# A helical minibinder on the loops of a bacterial YbhB/YbcL protein

The binder covers a surface made mostly of loops on its target, a bacterial Raf kinase inhibitor-like protein of the YbhB/YbcL family. Aromatic rings and prolines offer nonpolar packing, while exposed backbone offers hydrogen bonds.

Target sequence: MKKALSVLVLSSSFLFSQGFTLKSETISGQLGIKQVFNGFGCTGENISPKLSWENPPKKTKSFAITMYDPDAPTGSGWWHWIVFDIPKDKKELKESFGNKESKEIVQSVTDYGKVGFGGACPPIGDKAHKYEFTIYALDVEKLGLTKDTTPAIVGYYINQHTIEKSTITAYYKR

Starting binder, 64 residues: QDFIEEIVREAAGRSDEELEELARRMKRERPDEFRDFREIYQSLRRAGLSAASAYYLAQLLREQ

Co-folded model of the target and the binder:
């Protein structure tokens, strides 16, 4: 009798742990000063977080990662970080990946008007903004886009090629 | 004529320091006009500012 109950509990835990999942040891509901922008009156360190992922769909040919603020009061949010053409055998981006150029992995222009990681800088007085870190498993090896491709166009092509995605959310206010 | 459009057209540059000075001038000339961030941001975009410049200037204009 106890063994049957243990099997049911393990089966439930096993199902939750097997999905395509984005993870970060430093993004745990609240952004810290490391991921805050250095500019626009913000004095953060502007360092991209370490991100890792597990259990990609078997048909995955590449990944994309974005950081997006849907609460930015612009009418269209704010794209903070856009990364694509991540090789299918990659399992992580190390801390500060978004602060360096890469030969194989493309980082494209953000709403800050530059390539690479741009940290949080919500208007003073706003409620905490939501910052969505999303990984997308894609059915192509490369999107055929460049570092100069605008956020909306990159988002369109990511959506057309997404097999599965996983999002972690953190909050920040000043 | 739209005040925002006119003053953006006259601005010489887009450095953070230049945007800060522009914000001070705009607030002096129109102290009660900058109430809603989204409206300010969208007006600045229509006037031809980049997303980055419009976002920072809108933040400055909404601040005390």

The binder's third helix lies along the target loop from Pro73 to Gly75. Its fourth helix runs from target Trp78 and Tyr112, past Phe40, to Pro123 and Asp126. All structures and outcomes here come from computed predictions of the interface, not from measurements.

## Trial 1: R38L and A52G

Binder Arg38, on helix 3, rests against target Gly75, and binder Ala52, on helix 4, against target Tyr112. The variant comes out far behind in the prediction. Leu38 shifts to target Thr74, while Gly52 only grazes the surface. Glycine may cost both packing and helix stability, though the two mutations cannot be separated.

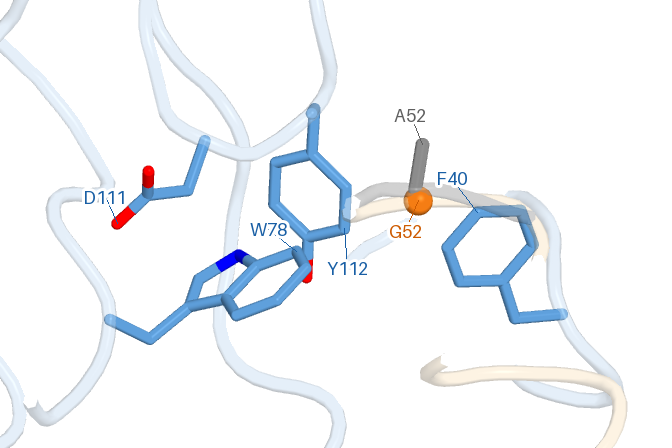
A52G beside target Phe40, Trp78 and Tyr112, with the old side chain gray, the new residue orange and the target blue. Each close-up shows one of several predicted models, with close polar atoms joined by dashes; some don't hold up in repeat predictions, and the text doesn't count them.

## Trial 2: A51G, A52V and R62Q

On helix 4, the two alanines touch target Trp78 and Tyr112, while Arg62 hydrogen-bonds to the target's Ile124 backbone and forms a salt bridge with Asp126. These mutations are predicted to weaken binding greatly. No reliable binding arrangement emerges, so contacts cannot explain the loss.

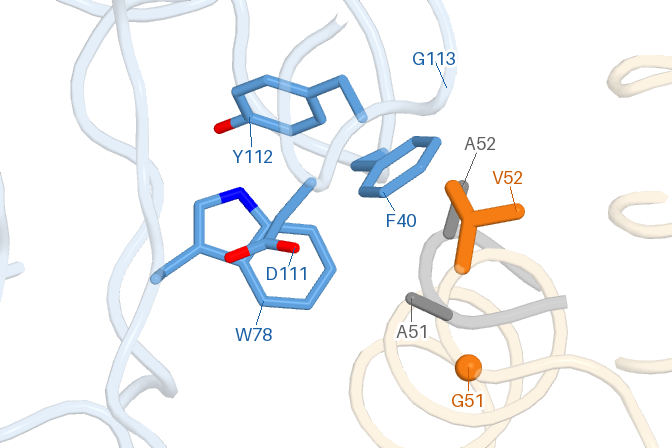
A52V and A51G near target Trp78 and Tyr112.

## Trial 3: R38W, Y55L and R62I

Both arginines change again, along with binder Tyr55, which nests among target Phe40, Thr74, Trp78 and Pro123 and hydrogen-bonds to the Cys121 backbone. The prediction puts this design far behind and cannot place it confidently. Leucine plausibly fills the tyrosine's broad site poorly, although the other mutations may contribute.

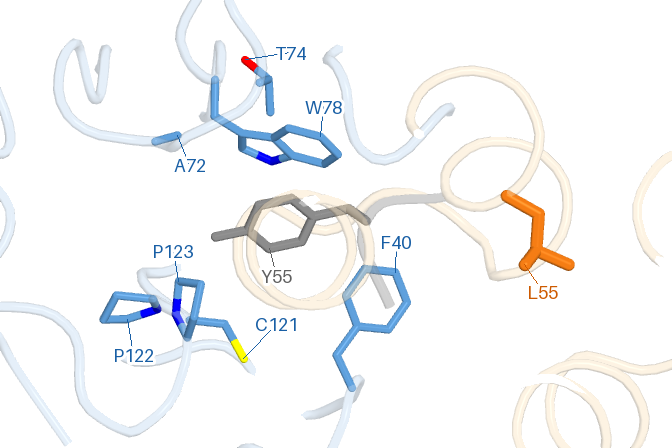
Y55L laid onto the earlier design's pose, among target Phe40, Thr74, Trp78 and Pro123.

## Trial 4: R62Q and E63Q

Near the binder's C-terminus, Arg62 pairs with target Asp126 and Glu63 brushes target Ile124. Predicted binding is essentially unchanged, and the starting design is retained. Gln62 makes no lasting contact and Gln63 stays peripheral. The salt bridge therefore seems to add little, perhaps because water competes for charges at the rim.

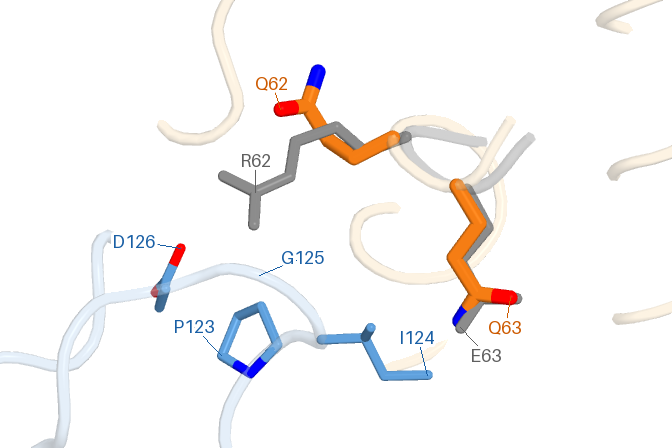
R62Q and E63Q beside target Ile124 and Asp126.

## Trial 5: R38K and Y56H

Binder Arg38 touches target Gly75, and Tyr56 of helix 4 leans on target Phe40. The pair is predicted to weaken binding. Lys38 moves to target Pro73, and His56 still meets Phe40. Its smaller, more polar ring may be a poorer partner for phenylalanine.

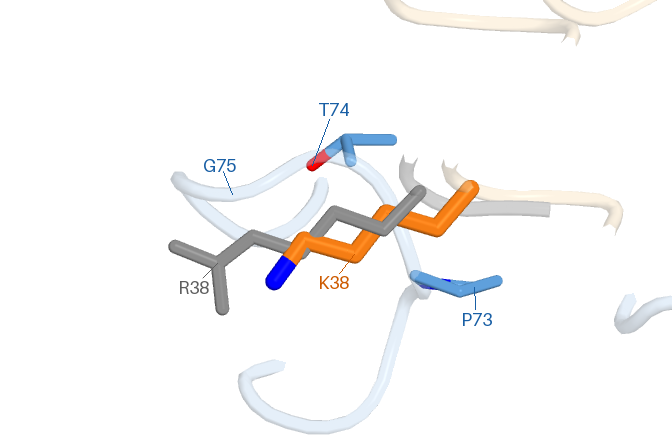
R38K along target Pro73, Thr74 and Gly75.

## Trial 6: R38E, A52L and R62K

The original residues contact target Gly75, Tyr112 and Asp126, respectively. Predicted binding falls sharply. Glu38 reaches target Pro73 and Thr74, Leu52 adds target Phe40, and Lys62 disengages. Meanwhile, binder Tyr41 loses target Trp78, and binder Tyr55 loses target Phe40 and Cys121. The bulkier leucine may be displacing these aromatic contacts.

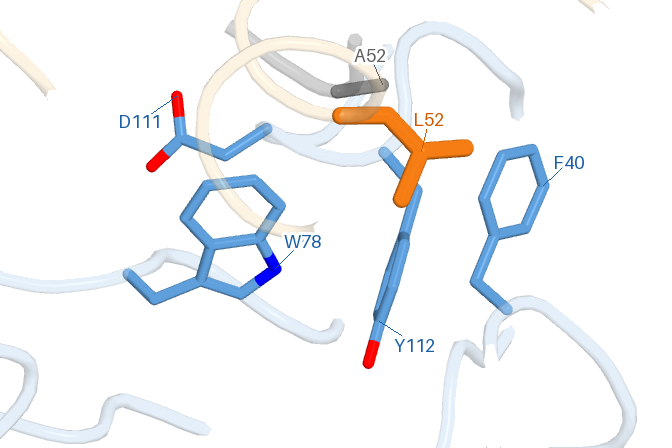
A52L among target Phe40, Trp78 and Tyr112.

## Trial 7: Q42S, Y55I and Q59M

Binder Gln42 skims target Thr74 and Gly75, and Tyr55 occupies the central site. Binder Gln59 lies on target Pro123 and hydrogen-bonds to Arg174 and the Cys121 backbone. The variant trails far behind in the prediction, with no dependable pose. One likely cause is the exchange of a broad ring for a short, branched side chain.

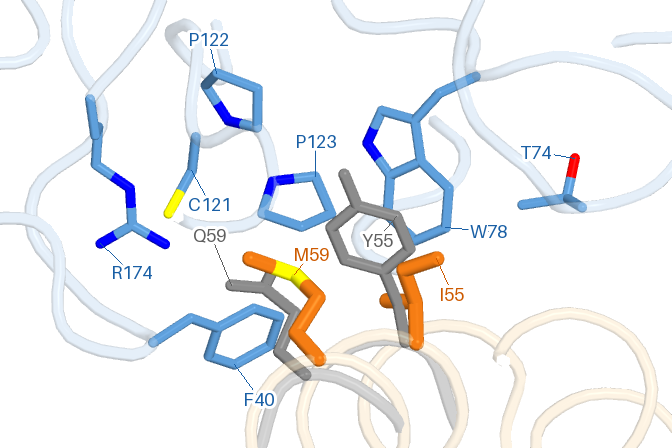
Y55I and Q59M near target Trp78, Cys121, Pro123 and Arg174.

## Trial 8: A51G, A52E and Y56L

These helix 4 positions meet target Trp78, Tyr112 and Phe40, respectively. Much weaker binding is predicted, and the binder's placement becomes uncertain. A charge beside aromatic rings, a flexible glycine and a lost ring could each be responsible.

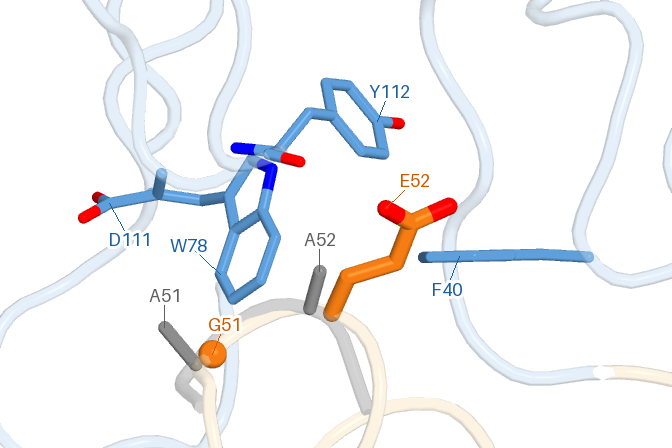
A52E and A51G laid onto the earlier design's pose, beside target Trp78, Asp111 and Tyr112.

## Trial 9: F37Y, Y55E and E63L

Phe37 of helix 3 spans target Pro73 and Pro123, while binder Tyr55 sits centrally and Glu63 at the edge. This design also comes out far behind in the prediction, leaving the start as the best design so far. There is no trustworthy pose to inspect, but burying glutamate in the tyrosine's largely nonpolar site would probably be costly.

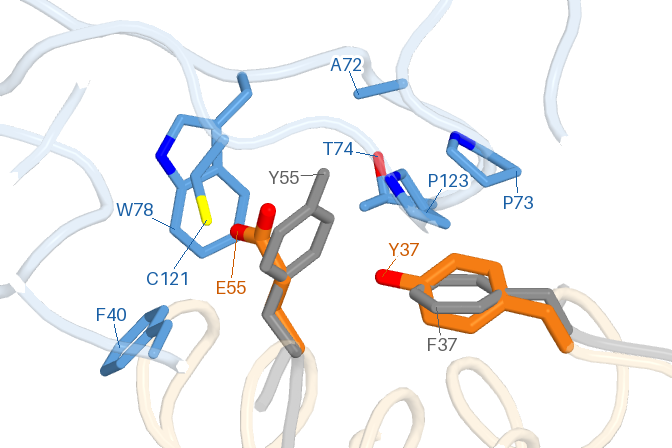
Y55E and F37Y laid onto the earlier design's pose, near target Pro73, Trp78 and Pro123.

## Trial 10: F37M and A52P

Binder Phe37 touches the two target prolines, and Ala52, near the start of helix 4, touches target Tyr112. The variant comes out ahead in the prediction and becomes the best design so far.

Met37 keeps both proline contacts, and Pro52 meets target Phe40 as well as Tyr112. Binder Asp16 gains a hydrogen bond to the Phe40 backbone, while the bonds to target Cys121 disappear. Proline fits a helix's first turn and may supply compact, rigid packing, but flexible methionine could share the credit.

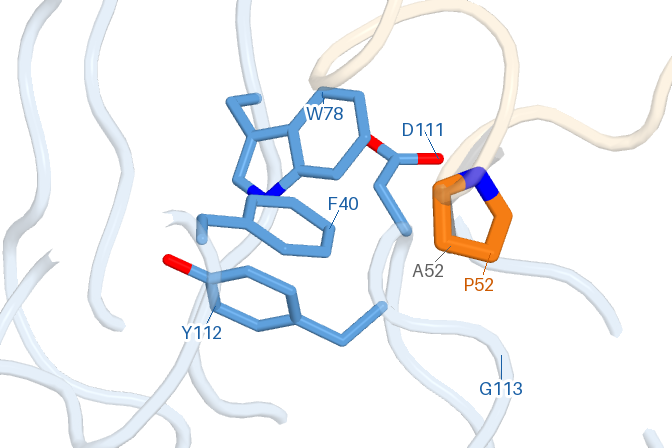
A52P beside target Phe40, Trp78 and Tyr112.

## Trial 11: D32G, R38T and Q59M

Asp32, in a binder loop, has no persistent target contact. Arg38 now touches target Pro73 and Gly75, and Gln59 contacts target Pro123 and Arg174. The combination is predicted to strengthen binding, and all three mutations are carried forward with Met37 and Pro52.

Thr38 fits against target Pro73 and Thr74 and hydrogen-bonds to the Pro73 backbone. Met59 gives up Arg174 but stays on Pro123, and Gly32 remains off the interface. A short hydroxyl side chain may suit the exposed backbone, and methionine the nonpolar proline ring, though neither effect is isolated.

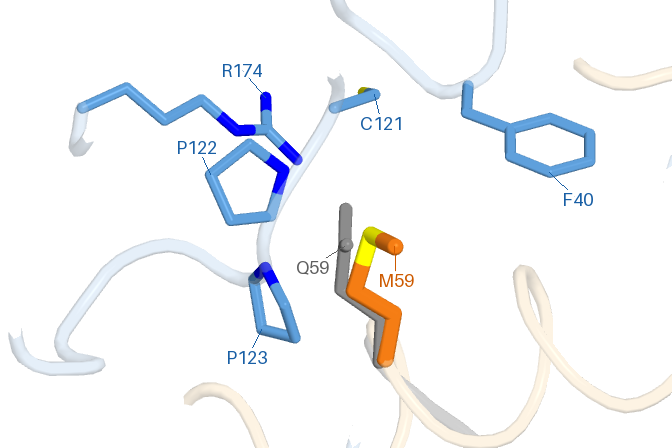
Q59M near target Pro123 and Arg174.

## Trial 12: T38S and A51I

Binder Thr38 holds the target's Pro73 loop, and Ala51 rests on target Trp78. The prediction is about level, so neither mutation is kept. Ser38 touches Pro73 without the hydrogen bond, while Ile51 adds target Asp111. Either both changes are tolerated or their effects cancel.

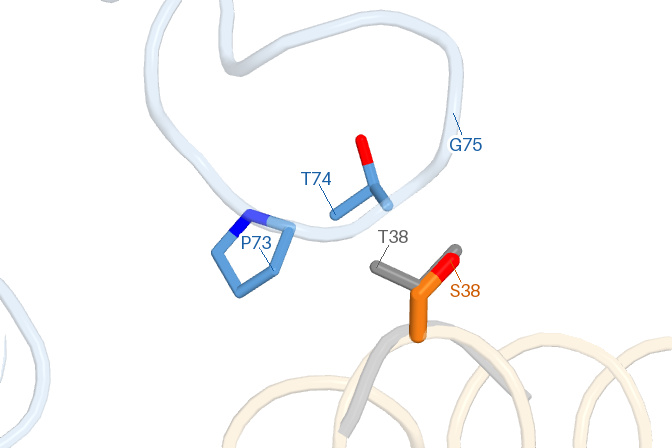
T38S beside target Pro73 and Thr74.

## Trial 13: P52I and M59I

In the best design so far, Pro52 sits against target Tyr112 and Met59 against target Pro123. The isoleucines are predicted to weaken binding substantially. Both contacts survive, and Ile52 also reaches target Phe40, but binder Asp16 and Tyr55 lose their hold on that residue. As in trial 6, extra bulk at position 52 may disturb neighboring contacts.

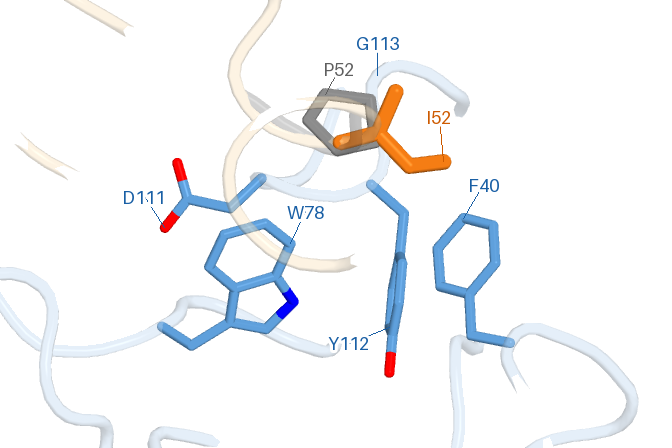
P52I among target Phe40, Trp78 and Tyr112.

## Trial 14: E10L, D16E and I40T

Binder Glu10 and Ile40 make no steady contact, whereas Asp16, on helix 2, bonds to the backbone of target Phe40. Predicted binding hardly moves, and the variant is set aside. Leu10 and Thr40 stay off the target. Glu16 preserves the bond and adds packing on target Gly39 and Phe40, suggesting that either acid can serve.

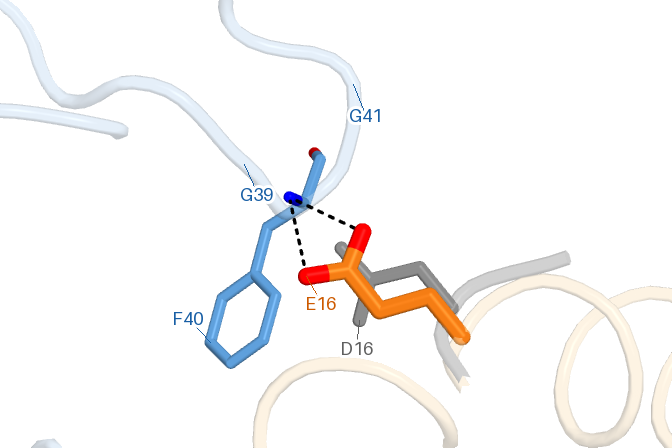
D16E beside target Gly39, Phe40 and Gly41.

## Trial 15: M37F, A51H and Y55L

Binder Met37 spans the target prolines and Ala51 touches target Trp78. Tyr55 now contacts target Phe40, Ala72, Pro73, Thr74 and Trp78. The design falls far behind in the prediction and lacks a convincing pose. Every variant without Tyr55 shares this result, which points to an anchoring role, although the tyrosine is never changed alone.

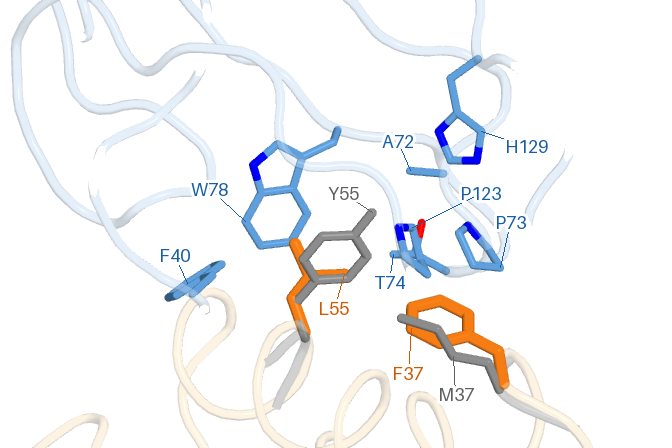
Y55L and M37F laid onto the earlier design's pose, among target Phe40, Pro73, Trp78 and Pro123.

## Trial 16: D16E and T38K

The original residues hydrogen-bond to the target backbone at Phe40 and Pro73, respectively. The variant roughly ties in the prediction and is not adopted. Glu16 keeps its bond, while Lys38 lies along target Pro73 to Gly75 without one. The threonine's bond thus appears dispensable, and this tolerance of lysine makes Y56H the likelier cause of the loss in trial 5.

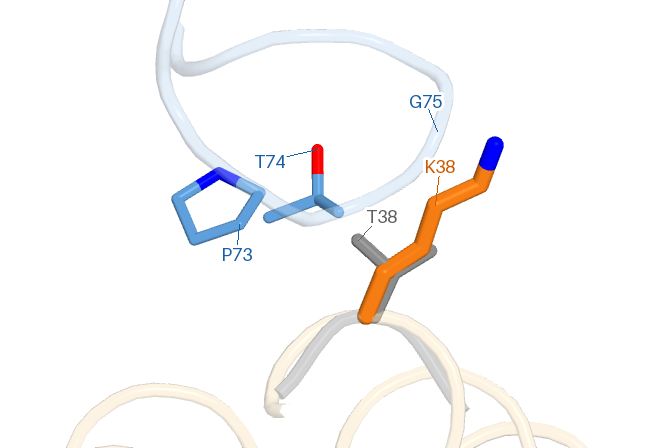
T38K along target Pro73, Thr74 and Gly75.

## Trial 17: Y41M, M59A and E63A

Tyr41 of helix 3 covers target Thr74 and Trp78, Met59 meets target Pro123, and Glu63 grazes target Ile124. A large loss of binding is predicted. Met41 reaches only Thr74, Ala59 still touches Pro123, and Ala63 has no lasting contact. Binder Thr38 and Gln42 also lose contacts with the target's Pro73 loop. The tyrosine may help seat helix 3, though shrinking residue 59 could also matter.

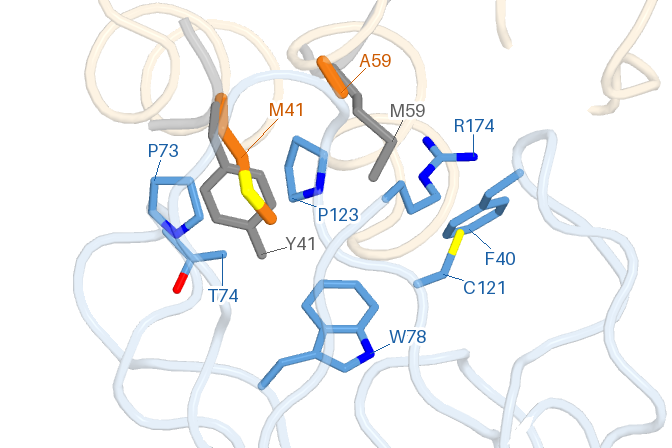
Y41M and M59A near target Thr74, Trp78 and Pro123.

## Trial 18: M37I and R62K

Binder Met37 lies on target Pro73 and Pro123, and Arg62 pairs with target Asp126. The prediction shows little difference, so these mutations are not kept. Ile37 retains both prolines and Lys62 loses the salt bridge, again suggesting that this charge pair matters little.

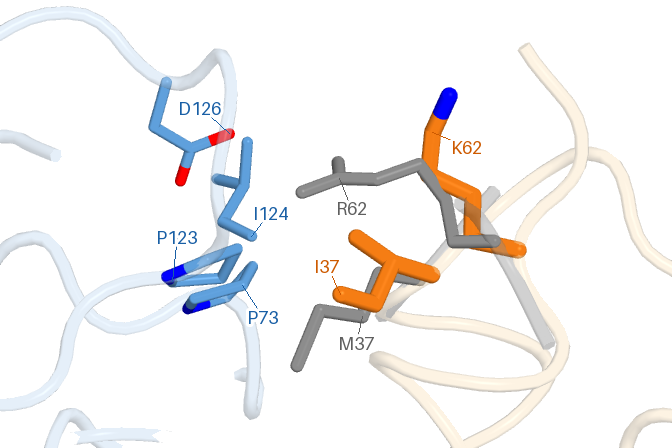
M37I and R62K near target Pro73, Pro123 and Asp126.

## What the predictions favor

The best design overall comes from trial 11 and carries D32G, F37M, R38T, A52P and Q59M.

Final sequence: QDFIEEIVREAAGRSDEELEELARRMKRERPGEFRDMTEIYQSLRRAGLSAPSAYYLAMLLREQ

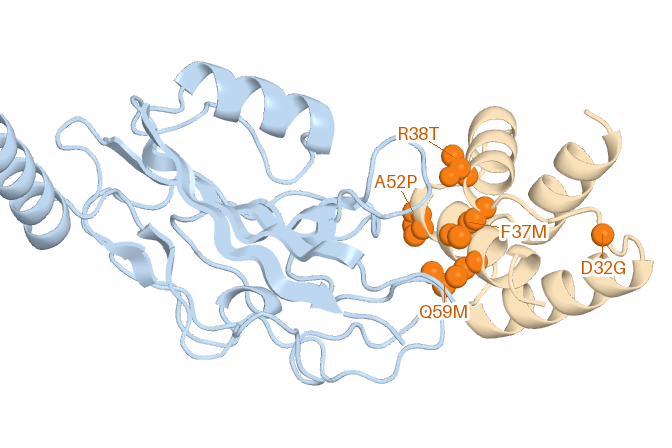
The final complex, with the target pale blue, the binder pale orange and side chains that differ from the start as orange spheres.

The predictions favor an aromatic center on the binder: Tyr55 between target Phe40, Trp78 and the Pro73 loop, flanked by Tyr41 on target Thr74 and Trp78 and Tyr56 on target Phe40. Around it, they favor compact proline at position 52 against target Tyr112, methionine at 59 against target Pro123, and a nonpolar residue such as methionine or isoleucine at 37, across both target prolines.

Other binder positions appear more permissive: aspartate or glutamate at 16, threonine, serine or lysine at 38, and alanine or isoleucine at 51. The salt bridge from position 62 seems optional.

Because the mutations come in groups, these preferences remain inferences. The predictions argue most clearly against replacing the three interface tyrosines, above all Tyr55, and against putting glycine, glutamate or a branched aliphatic side chain at position 52.